# Nanobody substitutions against a Streptomyces helix-hairpin-helix protein

The target was a helix-hairpin-helix domain-containing protein from Streptomyces. The site comprised helices and neighbouring loops bearing both hydrophobic and charged side chains.

Target sequence: MPTPTAEELLASVSGLSPNQAQQIADHIDQCRDLLTAGTGMDTVQQHLKDQGVPIIRAILITTRLIGDHPSKLRAAREIVECSPARTPDTAPSRPKHPAP

Starting nanobody (VHH) sequence: QVQLVESGGGMVQPGGSLRLSCAASGFTFSDYFMSWVRRAPGKGPEWVSTIAPSFGLADYADSVKGRFTISRDNAKNTLYLQMNSLKPEDTALYYCAKESPTGREGPDYWGQGTQVTVSS

Co-folded model of the target and the binder:
Amino acid sequence: MPTPTAEELLASVSGLSPNQAQQIADHIDQCRDLLTAGTGMDTVQQHLKDQGVPIIRAILITTRLIGDHPSKLRAAREIVECSPARTPDTAPSRPKHPAP
Amino acid sequence: QVQLVESGGGMVQPGGSLRLSCAASGFTFSDYFMSWVRRAPGKGPEWVSTIAPSFGLADYADSVKGRFTISRDNAKNTLYLQMNSLKPEDTALYYCAKESPTGREGPDYWGQGTQVTVSS
Repeated sequence: MPTPTAEELLASVSGLSPNQAQQIADHIDQCRDLLTAGTGMDTVQQHLKDQGVPIIRAILITTRLIGDHPSKLRAAREIVECSPARTPDTAPSRPKHPAP
Repeated sequence: QVQLVESGGGMVQPGGSLRLSCAASGFTFSDYFMSWVRRAPGKGPEWVSTIAPSFGLADYADSVKGRFTISRDNAKNTLYLQMNSLKPEDTALYYCAKESPTGREGPDYWGQGTQVTVSS
């Protein structure tokens, strides 16, 4: 039986199998526990990287961690892509611009 | 090379609907975030919506939220914008935009646009 978090993902996110939804739900729950324990978002992103979570899945997970947000996809994308865990050791990129 | 060709624009009365399409070629469409951007007469560009490569994850500008729906068909290399409850303020040239491989630099290519005119 899928957990409540997995049931929500199946209802709201397209292209997930029940097994994928449960795997993502487990990562969401782990990340919520880390945040409740007082760790920072950088630690959360390192945890996801260490678990082998691909960037697009980390973005989905992060949308569920930052709550309701007018631009939560954009915010989650910036959190994941700009995190130390996912950024090369060389130089950070400049902030992106939303329009051409 | 990269080509984005928008279509589906036209004239419609307030409250009407239109569906825009964008045919993409010259890159692996399914790997990239895609956006709609619009430019009203005499104004600068305004971001409308962005969709992720997968999972149906999308964001919308507040001005269109609840009325517009972005979608994509990765098998057809096509991006869509369903526009409902159109208002005169939605009158603009609508551009399909390919986002850069990371989100850090914003769009790197866009097409010539398709005109949407909403008037009585």

Binding was never measured, and all structures and outcomes here came from computational prediction. A script chose the substitutions, applying each step to the baseline, meaning the best binder up to that point. Numbering is sequential along each chain and follows no antibody scheme.

## Step 1: p.Phe33Glu

Phe33, in the binder's CDR1, lay against target Ile56, Leu73 and Arg77. With glutamate there, the design ranked far worse and was dropped. No reliable complex was predicted. Despite the nearby arginine, a carboxylate was probably costly to bury beside isoleucine and leucine.

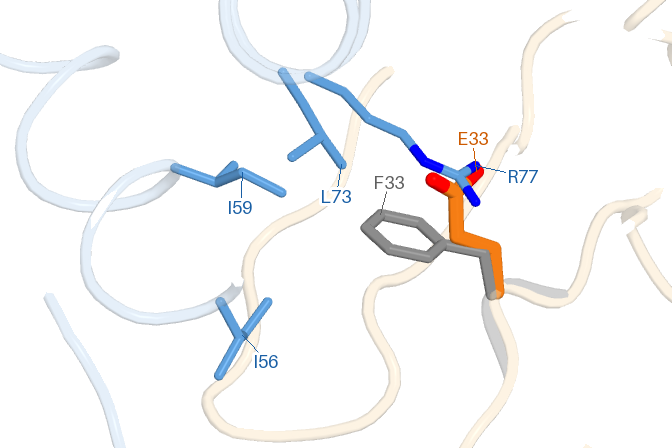
Binder p.Phe33Glu is overlaid on the baseline pose, with the old side chain gray, the new one orange and target Ile56, Ile59, Leu73 and Arg77 blue. Each close-up shows one of several predicted models, with close polar atoms joined by dashes; some don't hold up in repeat predictions, and the text doesn't count them.

## Step 2: p.Leu57Arg

In CDR2, binder Leu57 touched target Leu60 and Leu73. The arginine variant ranked far worse, leaving the baseline unchanged. Its placement was uncertain, plausibly because a long, charged side chain suited these leucines poorly.

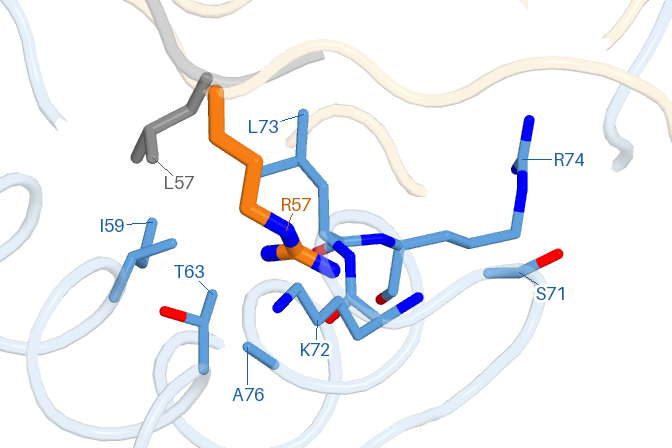
Binder p.Leu57Arg is superimposed on the baseline pose near target Ile59, Thr63, Lys72 and Leu73.

## Step 3: p.Leu57Trp

Tryptophan replaced the same binder leucine beside target Leu60 and Leu73. This also ranked far worse, and leucine stayed. No convincing pose emerged, suggesting that hydrophobicity was not enough and the indole was too bulky.

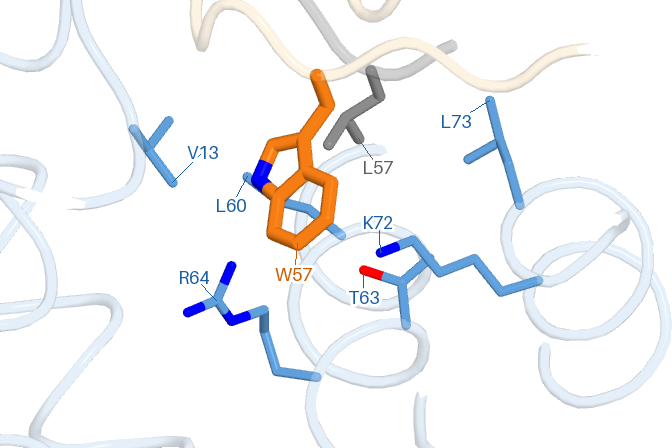
Binder p.Leu57Trp is shown with target Leu60, Thr63, Arg64 and Leu73.

## Step 4: p.Arg104Gln

Binder Arg104, in CDR3, rested on target Cys82 and hydrogen-bonded to Thr87. Glutamine ranked far worse and was rejected. The binding mode became unclear. Arginine's reach, or its positive charge near target Glu81, may have mattered.

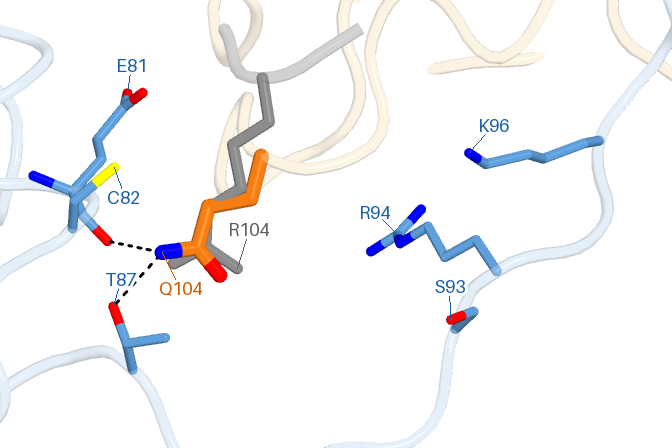
Binder p.Arg104Gln appears with target Glu81, Cys82 and Thr87.

## Step 5: p.Phe33Leu and p.Gly103Ser

Binder Phe33 contacted target Ile56, Leu73 and Arg77, while Gly103 in CDR3 only grazed target Arg77, Glu81 and Lys96. Together the substitutions ranked worse, and neither was kept. The variant could not be placed reliably. Leucine may have covered less surface than the ring, but its effect could not be separated from serine's.

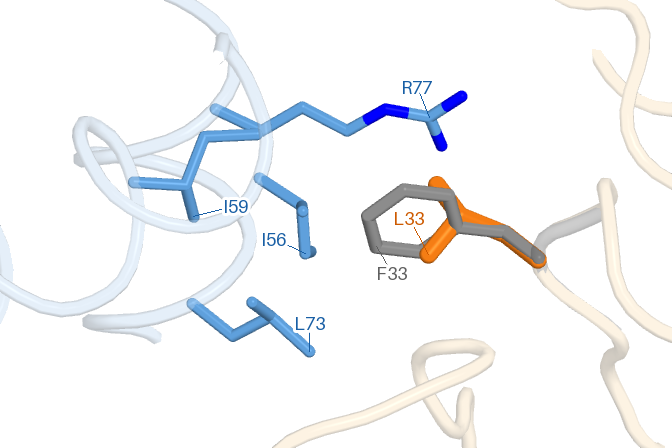
Binder p.Phe33Leu is laid over the baseline pose among target Ile56, Ile59, Leu73 and Arg77.

## Step 6: p.Phe55Met and p.Gly106Leu

Phe55 in the binder's CDR2 sat among target Val13, Leu16, Ile56 and Leu60, and Gly106 in CDR3 brushed target Lys96 and His97. The pair ranked far worse and was discarded. With no dependable pose, either losing the aromatic ring or restricting a flexible glycine position could have been responsible.

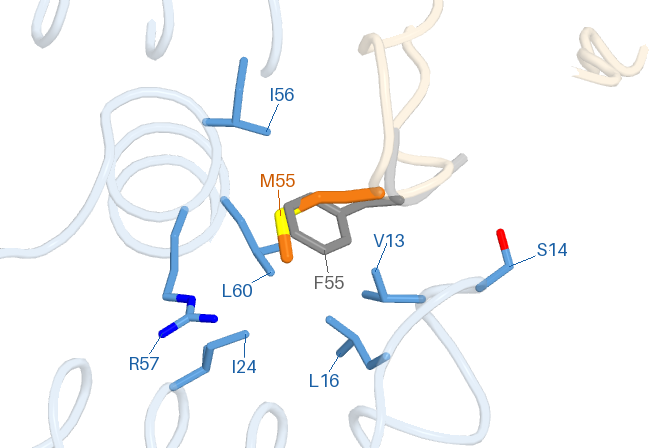
Binder p.Phe55Met is shown among target Val13, Leu16, Ile56 and Leu60.

## Step 7: p.Ser100Tyr and p.Tyr109Leu

Both positions lay in the binder's CDR3, where Ser100 lightly touched target Arg77 and Tyr109 had no lasting target contact. The design ranked better and became the baseline.

Tyr100 lay against Arg94 in the target's C-terminal stretch, while Leu109 found no steady partner. Elsewhere, binder Trp47 gained contact with target Arg74, and binder Thr102 with target Glu81. CDR3 may have settled differently, though neither substitution could be credited alone.

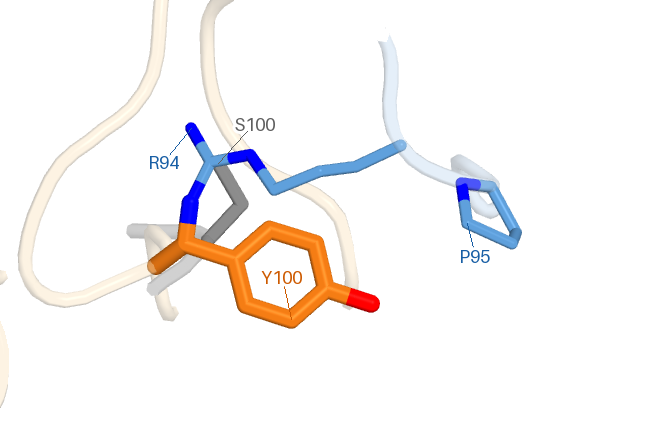
Binder p.Ser100Tyr appears beside target Arg94 and Pro95.

## Step 8: p.Asp59Lys

Binder Asp59, in CDR2, touched target Ser71 and Leu73 and hydrogen-bonded to the backbone of Leu73 and Arg74. Reversing its charge produced a design that ranked far worse, so aspartate remained. No trustworthy pose resulted. A carboxylate can accept hydrogen bonds from backbone amides exposed at the start of a helix, a likely role here that lysine could not fill.

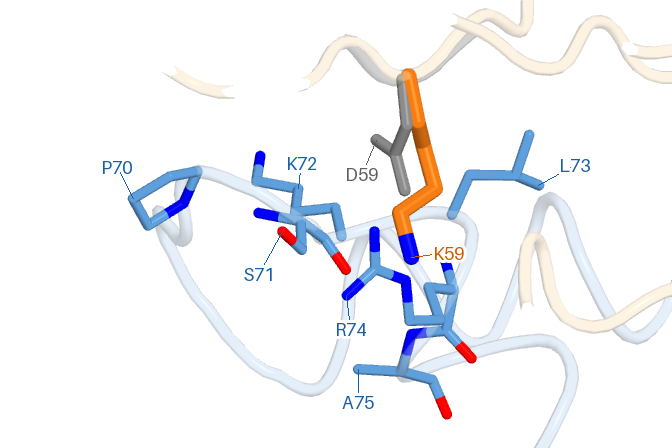
Binder p.Asp59Lys is overlaid on the baseline pose by target Ser71, Lys72, Leu73 and Arg74.

## Step 9: p.Asp59Trp

Tryptophan took the place of the binder aspartate that held the backbone of target Leu73 and Arg74. It too ranked far worse and was set aside. The complex was again poorly defined. Since tryptophan is neutral, the shared problem was probably the loss of a compact hydrogen-bond acceptor.

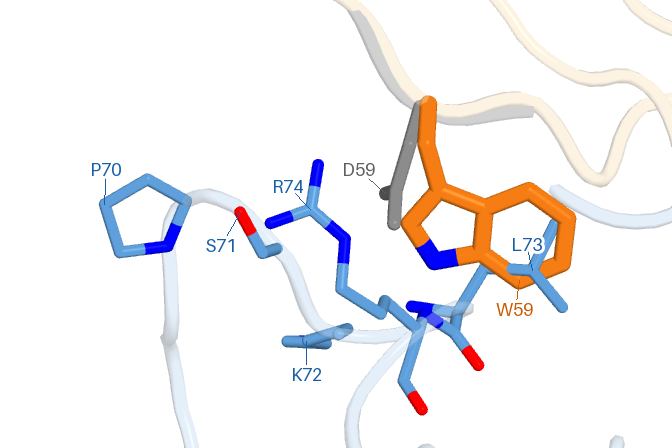
Binder p.Asp59Trp is superimposed on the baseline pose along target Pro70 to Arg74.

## Step 10: p.Leu57Lys and p.Glu105Asp

Binder Leu57 met target Leu60 and Leu73. In CDR3, Glu105 made a backbone hydrogen bond with target Arg94 and a salt bridge with Lys96. The double variant ranked far worse, and the baseline stood. It had no credible pose. Lysine probably repeated arginine's mismatch with the leucines, although shortening the acid at 105 may have contributed.

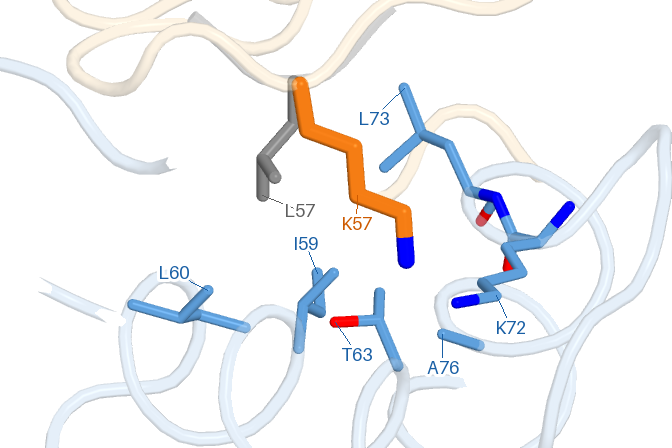
Binder p.Leu57Lys is laid over the baseline pose near target Leu60, Thr63 and Leu73.

## Step 11: p.Ser54Asp and p.Tyr100Gly

Ser54 in the binder's CDR2 skimmed target Ile56, and binder Tyr100 leaned on target Arg94. This combination ranked worse and was not carried forward.

Asp54 still scarcely reached Ile56, and Gly100 formed a backbone hydrogen bond with target Arg77. Binder Ala52, Lys65 and Thr102 lost their respective contacts with target Leu73, Pro70 and Glu81. A charge beside hydrophobic Ile56 may have disturbed the fit, but this step did not separate the substitutions.

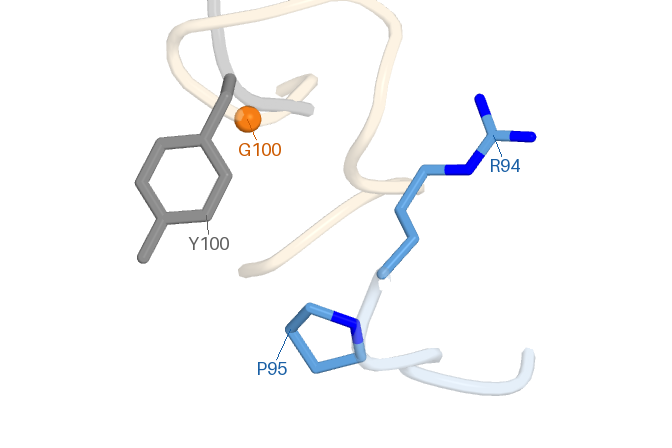
Binder p.Tyr100Gly is shown with target Arg94 and Pro95.

## Step 12: p.Pro53Leu

Binder Pro53, in CDR2, pressed against target Ile56. Leucine ranked far worse, so proline was retained. The prediction gave no clear arrangement. Proline's constrained ring may have shaped the loop that presented binder Phe55 and Leu57.

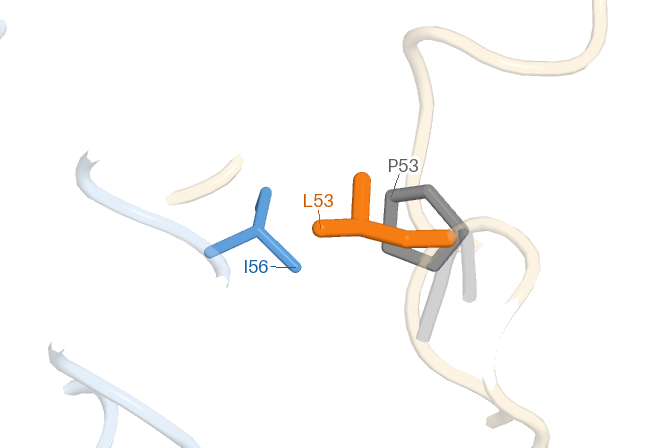
Binder p.Pro53Leu is overlaid on the baseline pose beside target Ile56.

## Step 13: p.Phe55Tyr

This substitution added a hydroxyl to the binder ring lying among target Val13, Leu16, Ile56 and Leu60. The variant ranked better and took over as the baseline.

Tyr55 kept those contacts, touched and hydrogen-bonded to target Arg57, and made a backbone-to-backbone hydrogen bond with target Ser14. Tyrosine apparently preserved the hydrophobic fit while engaging the polar edge of the patch.

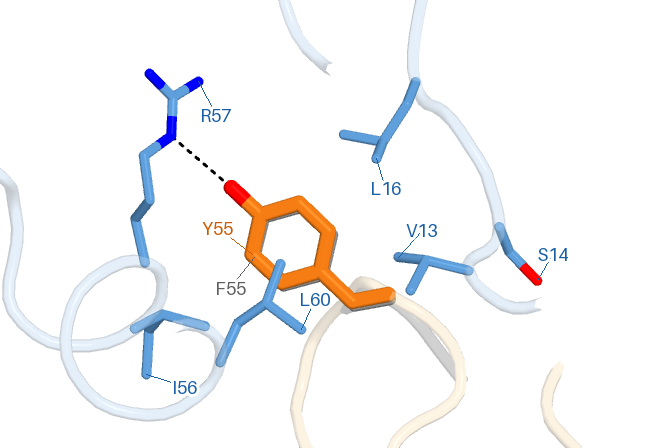
Binder p.Phe55Tyr appears among target Val13, Ser14, Leu16, Ile56, Arg57 and Leu60.

## Step 14: p.Thr50Ala and p.Tyr55Thr

In the binder's CDR2, Thr50 made marginal contact with target Leu73, while Tyr55 covered the patch around target Ile56 and bonded to Ser14 and Arg57. The result ranked far worse and was abandoned. No secure pose was found. Threonine was probably too small to replace the ring, though an effect of Ala50 could not be excluded.

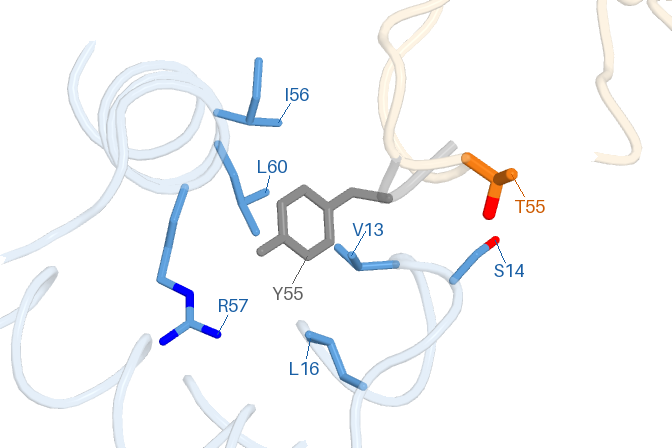
Binder p.Tyr55Thr is superimposed on the baseline pose among target Val13, Leu16, Ile56, Arg57 and Leu60.

## Step 15: p.Tyr100Gly

In this baseline, binder Tyr100 touched and hydrogen-bonded to target Arg94 and had a backbone hydrogen bond with Arg77. Glycine, introduced alone this time, ranked better and was adopted.

Gly100 only grazed target Arg77. Binder Phe33 lost contact with target Ile56, binder Lys65 its hydrogen bond to target Pro70, and binder Glu99 its salt bridge with Arg77. These contacts did not explain the gain. The result pointed to Asp54 as the liability in step 11, although the baselines differed at position 55.

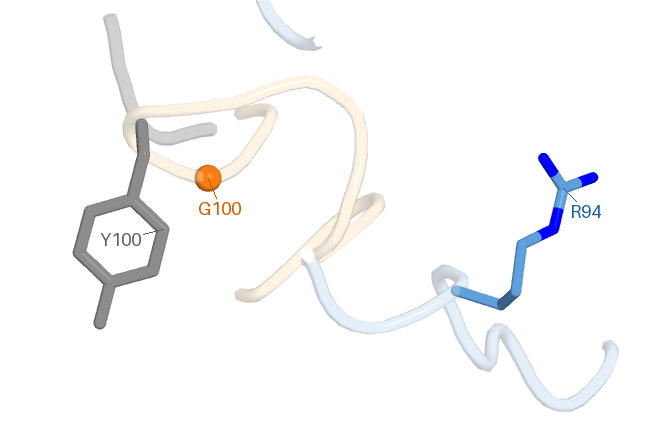
Binder p.Tyr100Gly is shown beside target Arg94.

## Step 16: p.Leu109Tyr

Binder Leu109 had no persistent target contact. With the original tyrosine restored, the design ranked about the same, and the baseline kept leucine. Tyr109 reached target His97, a contact that seemed to add little.

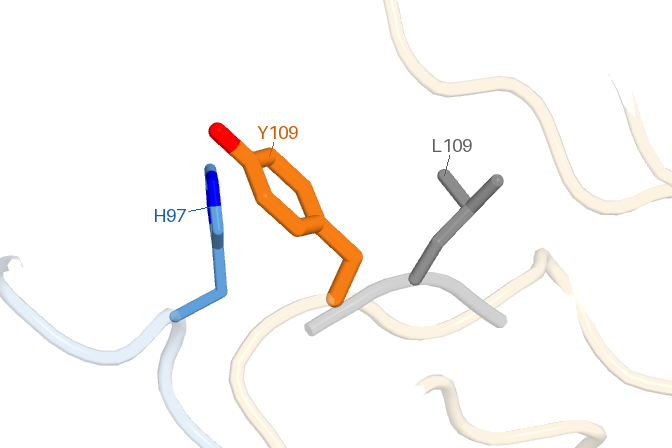
Binder p.Leu109Tyr appears next to target His97.

## Step 17: p.Tyr55Phe

This step removed the hydroxyl from binder Tyr55, which engaged target Ser14 and Arg57 as well as the hydrophobic patch. Phenylalanine ranked worse, so tyrosine stayed. The ring still met target Val13, Leu16, Ile56 and Leu60, but its Ser14 and Arg57 interactions disappeared, supporting their proposed role in step 13.

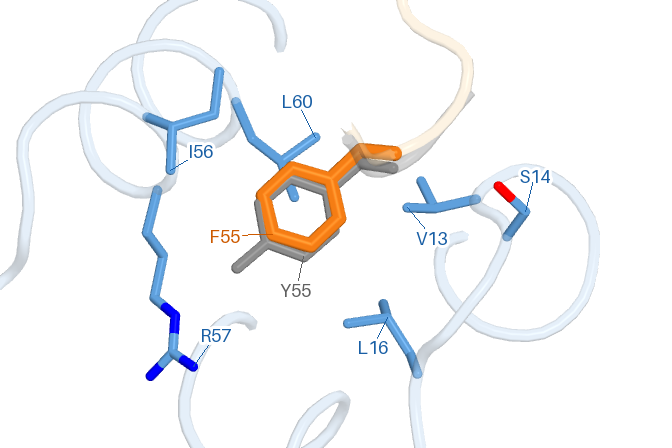
Binder p.Tyr55Phe is shown with target Val13, Ser14, Leu16, Ile56, Arg57 and Leu60.

## Step 18: p.Ala52Ile and p.Gly103Val

Binder Ala52 in CDR2 touched target Leu73, and Gly103 in CDR3 made a backbone hydrogen bond with target Glu81. Enlarging both gave a design that ranked better and became the baseline.

Ile52 reached target Ile56, Ile59 and Leu73. Val103 kept the backbone bond and lay against target Arg74, Arg77, Glu78 and Glu81, presumably along their aliphatic portions. Binder Phe33 gained contact with target Ile56 and Ile59, while binder Leu57 lost target Leu73. The branched side chains probably filled spare room, but their separate contributions were unknown.

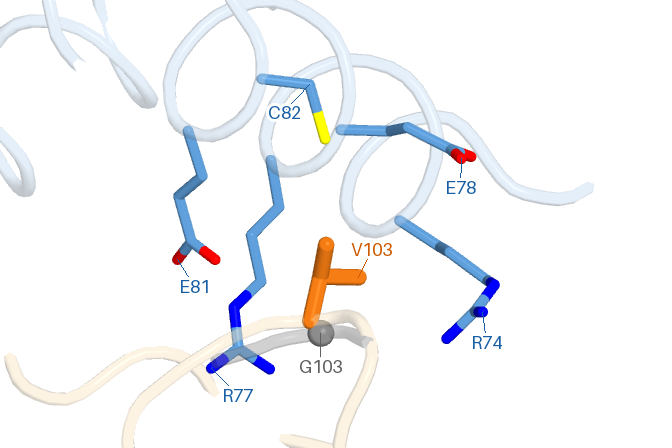
Binder p.Gly103Val appears with target Arg74, Arg77, Glu78, Glu81 and Cys82.

## The design with p.Ala52Ile, p.Phe55Tyr, p.Ser100Gly, p.Gly103Val and p.Tyr109Leu

The step 18 design was the best overall. It ranked far better than the start, and its interface was predicted with confidence.

Final sequence: QVQLVESGGGMVQPGGSLRLSCAASGFTFSDYFMSWVRRAPGKGPEWVSTIIPSYGLADYADSVKGRFTISRDNAKNTLYLQMNSLKPEDTALYYCAKEGPTVREGPDLWGQGTQVTVSS

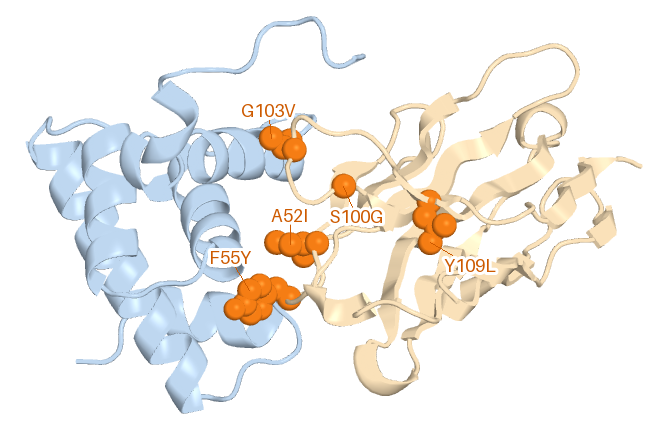
The whole final complex is shown with the target pale blue, the binder pale orange and side chains differing from the start as orange spheres.

The predictions favored a hydrophobic binder surface of Phe33, Ile52, Pro53 and Leu57 over target Ile56, Ile59, Leu60 and Leu73. At binder position 55 they preferred tyrosine, which combined ring packing with a hydrogen bond to target Arg57. At binder position 59 they favored aspartate, which bonded to the backbone of target Lys72, Leu73 and Arg74. In CDR3, the preferred design had glycine at 100, valine at 103 against the target's charged helix, and arginine at 104 on target Cys82, while position 109 tolerated leucine or tyrosine.

The binder changes predicted to be worth avoiding were charge at 33 or 57, excess bulk at 57, and replacement of Pro53, Asp59 or Arg104. Paired substitutions also argued, less directly, against an acid at 54 and against losing the aromatic ring at 33 or 55.